The starting design is a 120-residue nanobody against an FHA domain-containing protein from the TACK group of archaea. Every structure and binding outcome described here is a computational prediction, not a measurement.

Target: MEVPRREEIYEGIHVRAEEKRARLLGPNGLTIELELGVRAFGRRDFVGYVPEEDLDYISRRHFEIKGTKEGYFIRDLGSLNGTWVNGNRIGREFVKLVNGAVIDVAEVARLRFSYESEDLGVPEI

Starting design: DVQLVESGGGLVQPGGSLRLSCAASGDISGILRMGWYRQAPGKQRELVATILRRGGTNYADSVKGRFTISRDNAKNTVYLQMNSLRPEDTAVYYCNAGTEYSFGTFIDYWGQGTLVTVSS

Modelled complex:
């Protein structure tokens, strides 16, 4: 079943573009596929990917991502050591993630947000 | 590369104090965390304290309230103030720097160590 990309095929009938999937790419091969709905992230998500001594800097419930048909949004959950998006510290209100955004978790881990169909590729080394 | 040079070790009586220093040089822009580990004879190396660039700290339970880690960013130097020293604190103390040299890739650098002996 094919879904046309353009929304102008018939008046009054709009066929939405296929919903974009998004993911977080992190240290040492960490990959998190994002879904619609709300998901909290914290220390447990980084076990095995971030040095053990640095995990304590990440709160058990550190930040939250909300996936909607309008896009993905992030907020800090009152973490002790902060969450930054593209260098800007975020608070408890949701802010929209743009493709390629870099999320800094407690100064000990960085995640890259990207849409899979518009993936910016593997981070350059 | 990052070079780490420790100083300040020595012999001290129980209840005494010492201050360790660790100066970092080289390619220091990638340093995320600096800290101290220690290793007593016959034991595994253990974390003592770490400090982040913006000042967040973490301590091993065994040293909380007695040791204080601090950082002078202008000198690229980290300090460990050790108070109320006990014989169990006797160890070689190693400076450590955790770096992210590229996105998502971490490398640890270590100093040569400085000996702290706490003996009556």
């Amino acid at each position: 079943m094919e879904v046309p990309r353009r929304e102008e095929i018939y008046e009054g009938i709009h066929v939405r573009a296929e919903e974009k999937r998004a993911r977080l790419l992190g240290p040492n091969g960490l990959t998190i596929e994002l879904e619609l709905g709300v998901r909290a992230f914290g220390r447990r998500d980084f076990v095995g990917y971030v040095p053990e001594e640095d995990l304590d800097y990440i709160s058990r419930r550190h930040f939250e991502i909300k996936g909607t048909k309008e896009g993905y949004f992030i907020r800090d959950l009152g973490s002790l050591n902060g969450t930054w998006v593209n260098g800007n510290r975020i608070g408890r209100e949701f802010v929209k993630l743009v493709n390629g955004a870099v999320i800094d978790v407690a100064e000990v881990a960085r995640l890259r947000f990207s849409y899979e169909s518009e993936d910016l590729g593997v981070p350059e080394i | 590369d990052v070079q780490l040079v420790e100083s300040g070790g020595g012999l001290v009586q129980p209840g005494g104090s010492l201050r360790l220093s660790c100066a970092a040089s080289g390619d220091i822009s990638g340093i995320l965390r600096m800290g101290w580990y220690r290793q007593a004879p016959g034991k595994q190396r253990e974390l003592v304290a770490t400090i982040l660039r913006r000042g967040g700290t973490n301590y091993a339970d065994s040293v909380k309230g007695r040791f204080t880690i601090s950082r002078d960013n202008a000198k690229n130097t980290v300090y460990l103030q050790m108070n109320s020293l006990r014989p169990e604190d006797t160890a070689v103390y190693y400076c450590n720097a955790g770096t992210e040299y590229s996105f998502g890739t971490f490398i640890d650098y270590w100093g040569q160590g400085t000996l702290v002996t706490v003996s009556s």

Numbering runs sequentially along each chain, not by an antibody scheme, and all substitutions are in the binder.

The binder's CDR2 lies across target Tyr57 and Glu107. Its CDR1 residue Arg33 pairs with target Glu53 and Asp54, and its framework Tyr37 hydrogen-bonds to that glutamate. In CDR3, Glu100 pairs with target Arg110, Phe103 rests on the target strand from Arg110 to Arg112, and Asp108 sits near the like-charged target Glu53. This design is the first reference.

## F106P

Binder Phe106 lies against target Pro27 and Pro51. After F106P, the binder is predicted to show a large loss in affinity relative to the reference. No reliable pose emerges. Proline removes the aromatic ring and constrains the backbone, and either change could unseat CDR3.

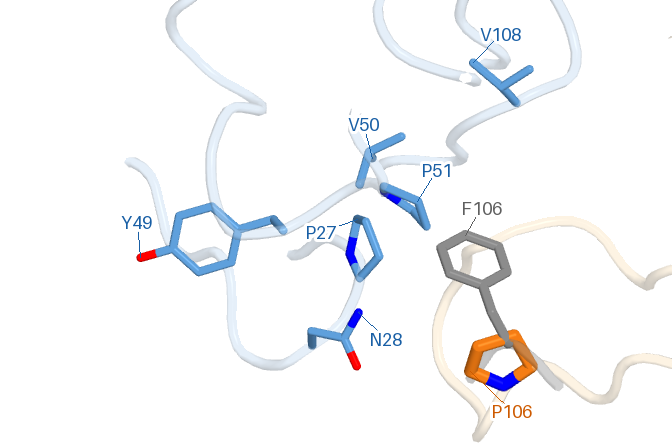
F106P, with the old side chain in gray, the new in orange and target residues, including Pro27 and Pro51, in blue. Only one of the repeated predictions is pictured each time, with dashes for its possible hydrogen bonds; the discussion ignores those that don't recur across predictions.

## T50V and R54Y

In CDR2, Thr50 hydrogen-bonds to target Tyr57, while Arg54 leans on target Trp84 and forms a salt bridge with Glu107. Our model suggests that T50V with R54Y severely hinders recognition of the target. The mutant cannot be placed with confidence, and the missing hydroxyl, the missing charge or both could be responsible.

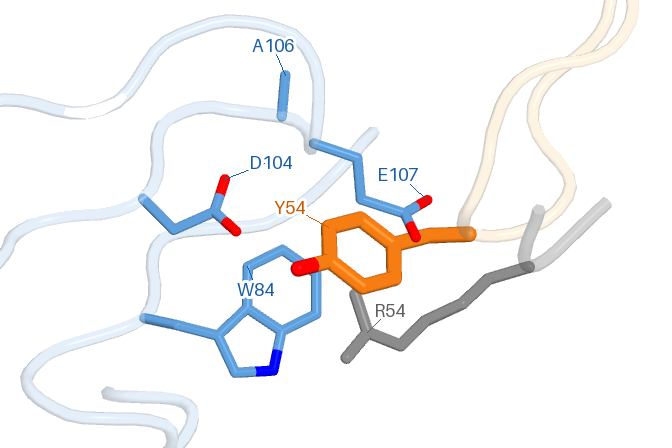
R54Y, laid onto the reference pose, near target Trp84 and Glu107.

## R53P

Binder Arg53, in CDR2, only grazes target Glu107. R53P leaves predicted binding about equally good, and is not kept. Proline settles against Glu107, and binder Thr50 gains packing with target Tyr57. The arginine side chain apparently contributes little.

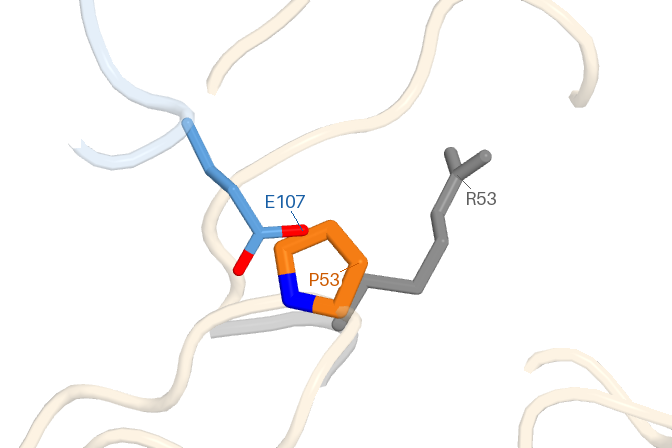
R53P beside target Glu107.

## G56D

Binder Gly56, in CDR2, brushes target Tyr57 and Asn81. After G56D, affinity is expected to fall sharply. The pose is uncertain, but the turn may need glycine's flexibility or lack room for a carboxylate.

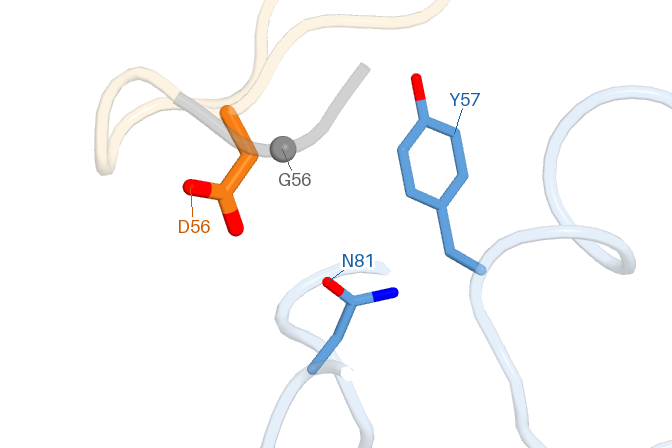
G56D with target Tyr57 and Asn81.

## T50V

T50V alone replaces the hydroxyl that bonds to target Tyr57 with a methyl. Our model suggests that this greatly hinders recognition, and gives no dependable pose. Because valine is nearly threonine's shape, the lost hydrogen bond is the likely cause.

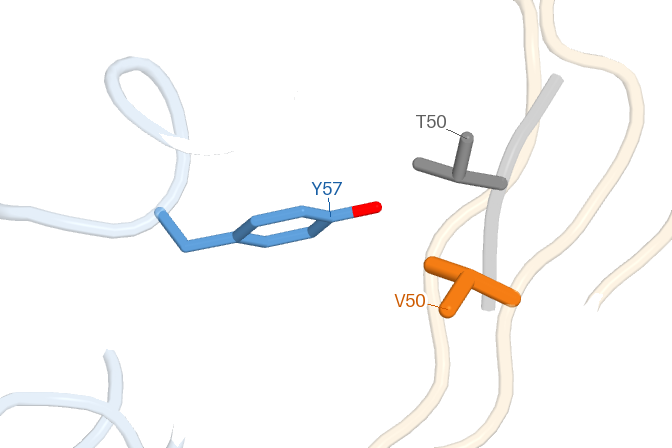
T50V beside target Tyr57.

## T50N and T57I

This mutant changes both Thr50, the binder's hydrogen-bond partner for target Tyr57, and binder Thr57, which scarcely reaches that tyrosine. T50N with T57I leaves a much weaker predicted binder with no settled pose. Asparagine is polar but may not reproduce the hydroxyl's geometry, though its effect cannot be separated from isoleucine's.

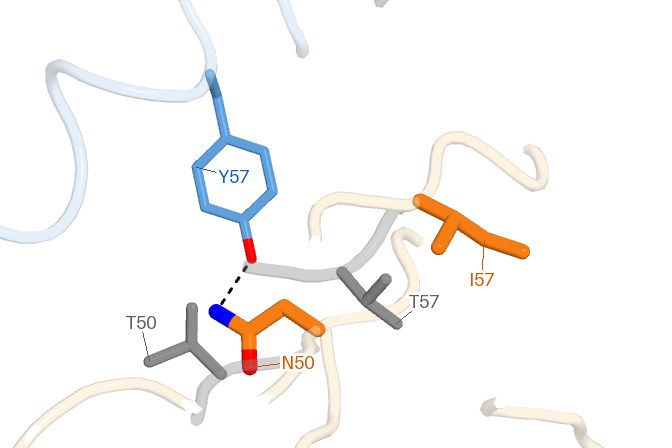
T50N and T57I around target Tyr57.

## I51H and L52Q

In CDR2, Ile51 has marginal contact with target Tyr57, while Leu52 nestles against target Tyr57 and Glu107. After I51H and L52Q, the binder shows a large computed loss in affinity. No trustworthy complex results. Making both residues polar could disturb the loop's support, its packing on the target or both.

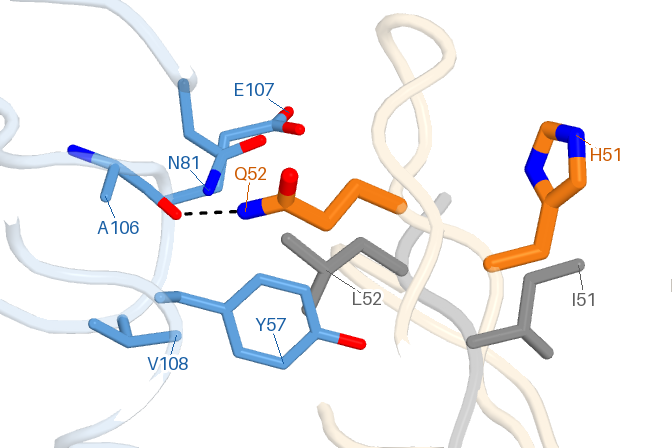
I51H and L52Q near target Tyr57, Glu107 and Val108.

## N58D

Binder Asn58, in CDR2, hydrogen-bonds to target Asp56 and lies against Tyr57. Our model suggests that N58D strongly hinders recognition. The pose is unresolved, but turning an amide into an acid beside Asp56 plausibly trades a hydrogen bond for repulsion.

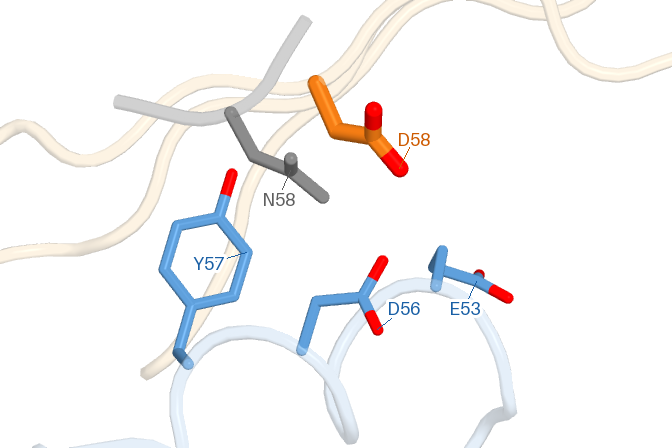
N58D with target Glu53, Asp56 and Tyr57.

## T50W and R54N

These substitutions replace the binder's hydroxyl at target Tyr57 and its arginine at target Trp84 and Glu107. T50W with R54N leaves the binder far weaker in prediction, without a credible pose. Tryptophan may crowd the site, and asparagine cannot form a salt bridge, but their shares are unknown.

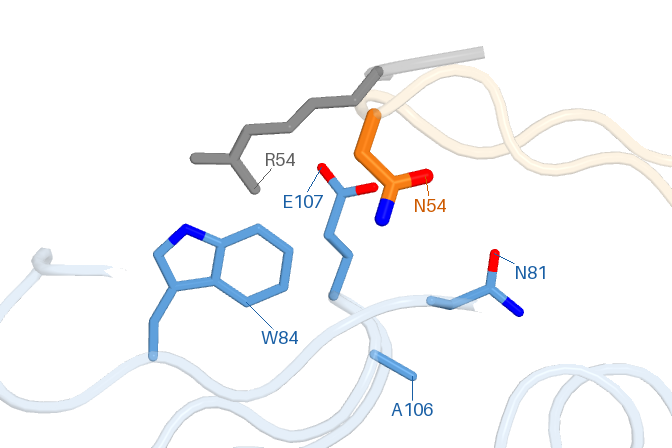
R54N, laid onto the reference pose, near target Trp84 and Glu107.

## T50R

T50R puts a long, positive side chain where threonine bonds to target Tyr57. After this substitution, the binder is predicted to lose much of its affinity. The arginine pairs with target Asp54 and lies along Tyr57, and binder Asp108 is no longer close to target Glu53. These changes apparently cannot repay the lost hydrogen bonds to Tyr57.

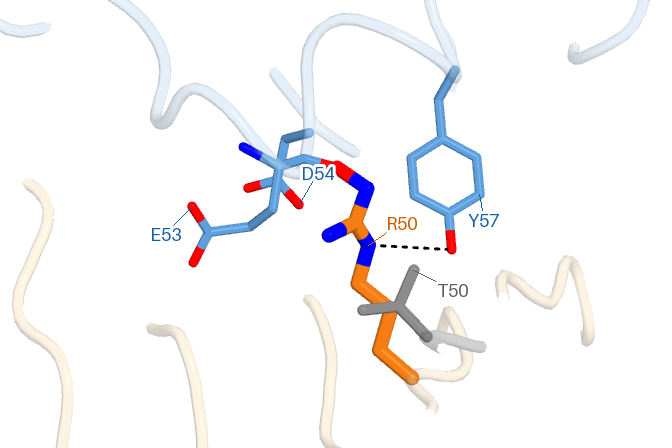
T50R with target Glu53, Asp54 and Tyr57.

## L32I

Binder Leu32, in CDR1, skims target Glu107 and Val108. Our model suggests that L32I enhances recognition, and this mutant becomes the reference. Isoleucine touches the same residues just as lightly, while binder Phe103 gains contact with target Gly26. The local contacts do not explain the gain.

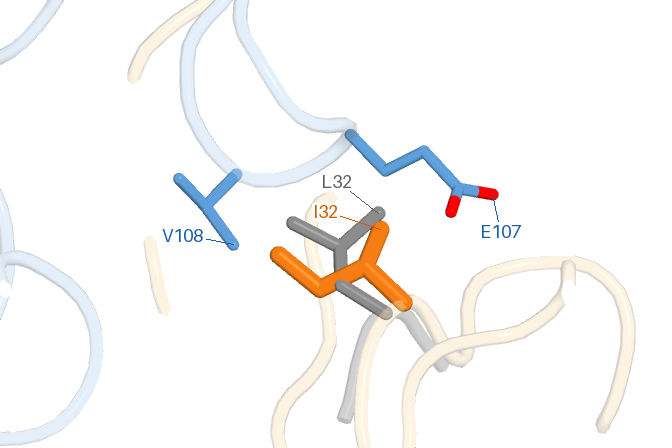
L32I near target Glu107 and Val108.

## G98R and F106Y

In CDR3, Gly98 has no consistent target contact, and Phe106 rests on target Pro27 and Pro51. G98R with F106Y leaves a much stronger predicted binder, and both join L32I in the reference.

Arg98 lies against target Pro51 and forms salt bridges with Glu53 and Asp54. Tyr106 keeps the proline contacts and hydrogen-bonds to the backbone of target Val108. Elsewhere, binder Arg53 gains a backbone hydrogen bond with target Glu107. The binder gives up Arg33's packing on target Asp54, Leu52's on target Val108 and Asn58's bond to target Asp56. Matching the acidic patch and anchoring the ring could both help, but this mutant cannot divide the credit.

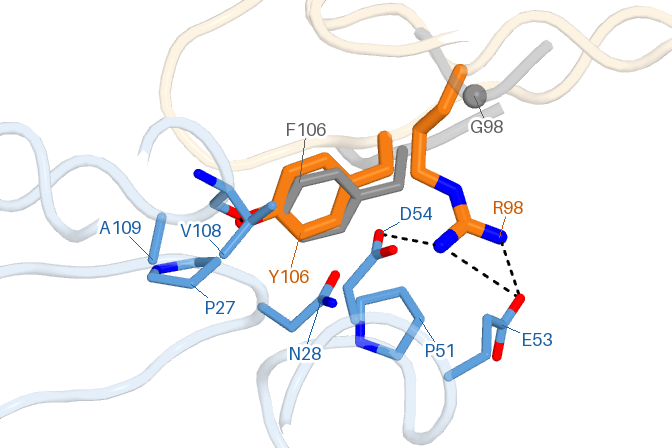
G98R and F106Y with target Pro27, Pro51, Glu53, Asp54 and Val108.

## Y106I

Binder Tyr106 spans target Pro27 and Pro51 and bonds to the Val108 backbone. After Y106I, the binder is expected to lose affinity relative to the reference. Isoleucine keeps only a faint contact with Pro51, suggesting that hydrophobicity cannot replace the ring's reach and hydroxyl.

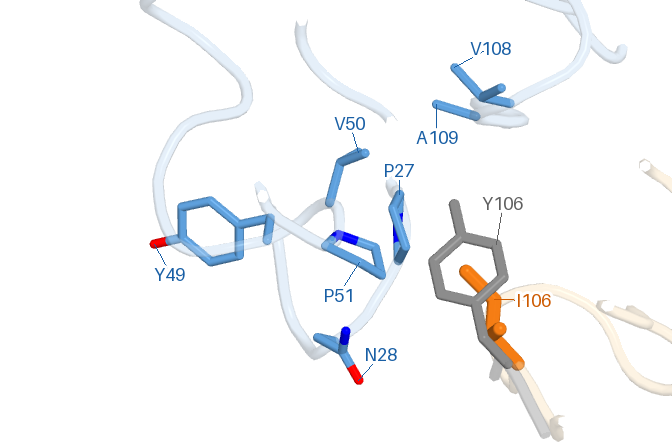
Y106I near target Pro27, Pro51 and Val108.

## R54N

R54N, now alone, replaces the arginine that covers target Trp84 and pairs with Glu107. Our model suggests that it greatly hinders recognition. Asparagine retains packing and a backbone hydrogen bond with Glu107, but loses the salt bridge and Trp84, probably the main cost. Binder Leu52 and Tyr106 also slip from target Glu107 and Pro51 respectively, although binder Phe103 picks up target Val102.

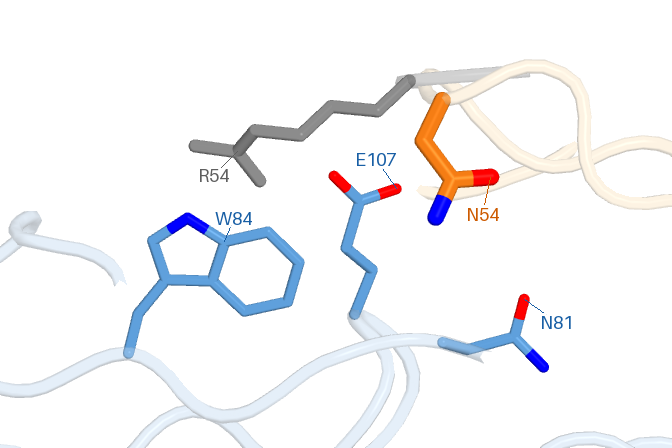
R54N with target Asn81, Trp84 and Glu107.

## T50S and G104Y

Binder Thr50 bonds to target Tyr57, and Gly104, in CDR3, bonds backbone to backbone with target Asn28. T50S with G104Y leaves a weaker predicted binder. Serine preserves the Tyr57 bonds. Tyr104 covers target Leu25, Gly26 and Pro27, but the Asn28 bond disappears and binder Tyr106 leaves both prolines. Despite new contacts from binder Phe103, this CDR3 rearrangement seems the likelier cause, though serine is not tested alone.

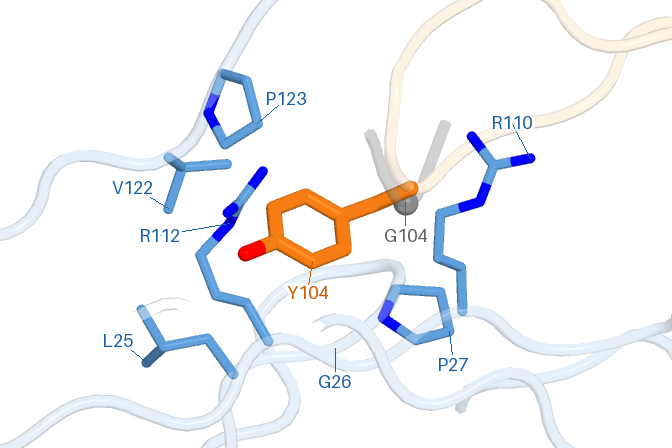
G104Y near target Leu25, Gly26 and Pro27.

## I51T

Binder Ile51 only just reaches target Tyr57. After I51T, computed affinity falls below the reference. Threonine keeps that light contact, but binder Arg53 loses its backbone bond with target Glu107. As the earlier histidine mutant also allows, isoleucine may support CDR2 from within.

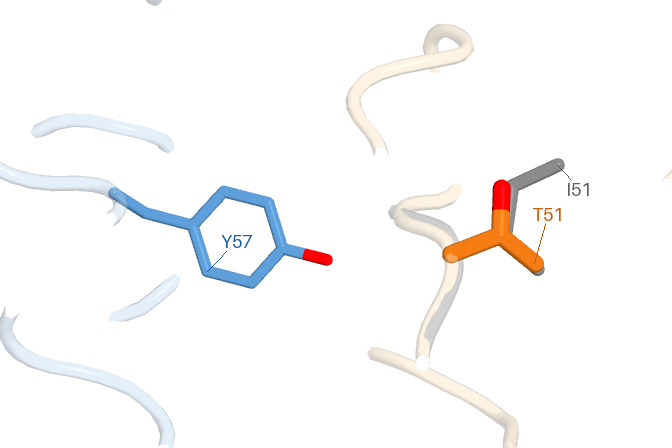
I51T near target Tyr57.

## R98G and G104A

Binder Arg98 engages target Pro51, Glu53 and Asp54, while Gly104 bonds to target Asn28. Our model suggests that R98G with G104A severely hinders recognition. Gly98 holds no lasting contact, Ala104 merely brushes target Pro27 and Asn28, and binder Asp108 again approaches target Glu53. The result fits an important role for arginine, but the lost backbone bond may also count.

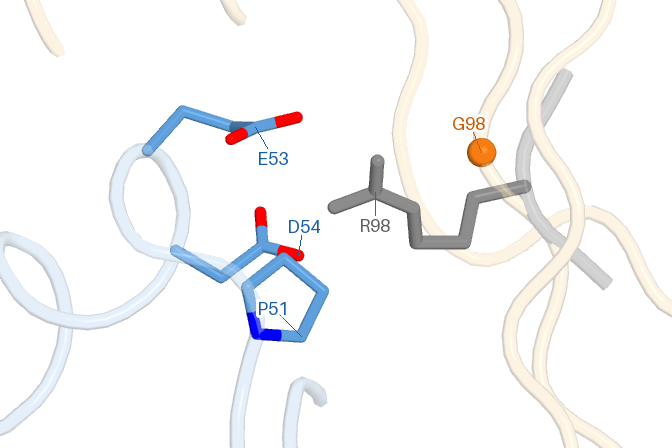
R98G with target Pro51, Glu53 and Asp54.

## R53K

In the reference, binder Arg53 makes a backbone hydrogen bond with target Glu107. R53K leaves an about equally good predicted binder, and is not adopted. Lysine keeps the bond, which, together with the proline result, suggests that this side chain matters little.

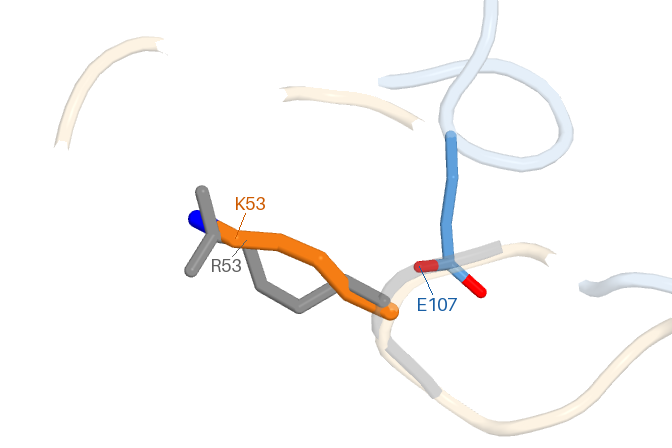
R53K beside target Glu107.

## The resulting design

The best design carries L32I, G98R and F106Y. It is predicted to bind far better than the starting design, with a confidently modelled interface.

Final design: DVQLVESGGGLVQPGGSLRLSCAASGDISGIIRMGWYRQAPGKQRELVATILRRGGTNYADSVKGRFTISRDNAKNTVYLQMNSLRPEDTAVYYCNARTEYSFGTYIDYWGQGTLVTVSS

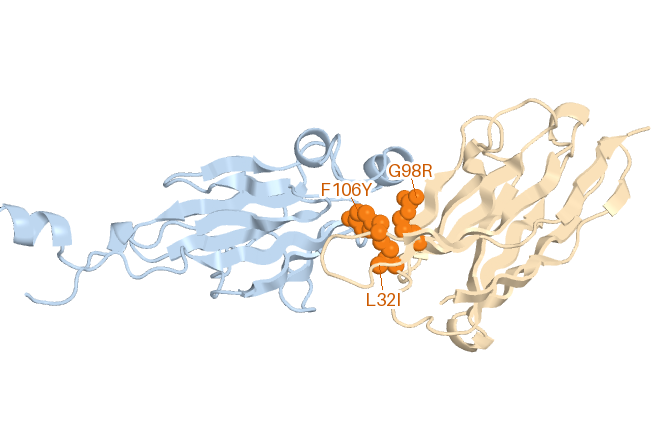
The final complex, with the target in pale blue, the binder in pale orange and the side chains changed by L32I, G98R and F106Y as orange spheres.

## What the target wants

In the binder's CDR2, the predictions favor a small hydroxyl side chain at position 50 for target Tyr57, flanked by hydrophobic Leu52 and neutral Asn58, with Ile51 retained. They favor arginine at binder position 54, long and positive enough to engage both target Trp84 and Glu107. Binder position 53 tolerates proline or lysine.

Elsewhere, they favor binder Arg33 and Arg98 facing target Glu53 and Asp54, isoleucine at binder position 32, and an aromatic ring at 106 over target Pro27 and Pro51, where tyrosine adds a hydrogen bond. Binder Glu100 and Phe103 hold the strand around target Arg110, though they, like Arg33, are untested.

Avoid acids at binder positions 56 and 58, losing the hydroxyl at 50, shortening Arg54 or removing the ring at 106. Binder Gly104 is probably best kept for its backbone bond to target Asn28, although the evidence for it, as for Leu52 and Arg98, comes only from paired substitutions.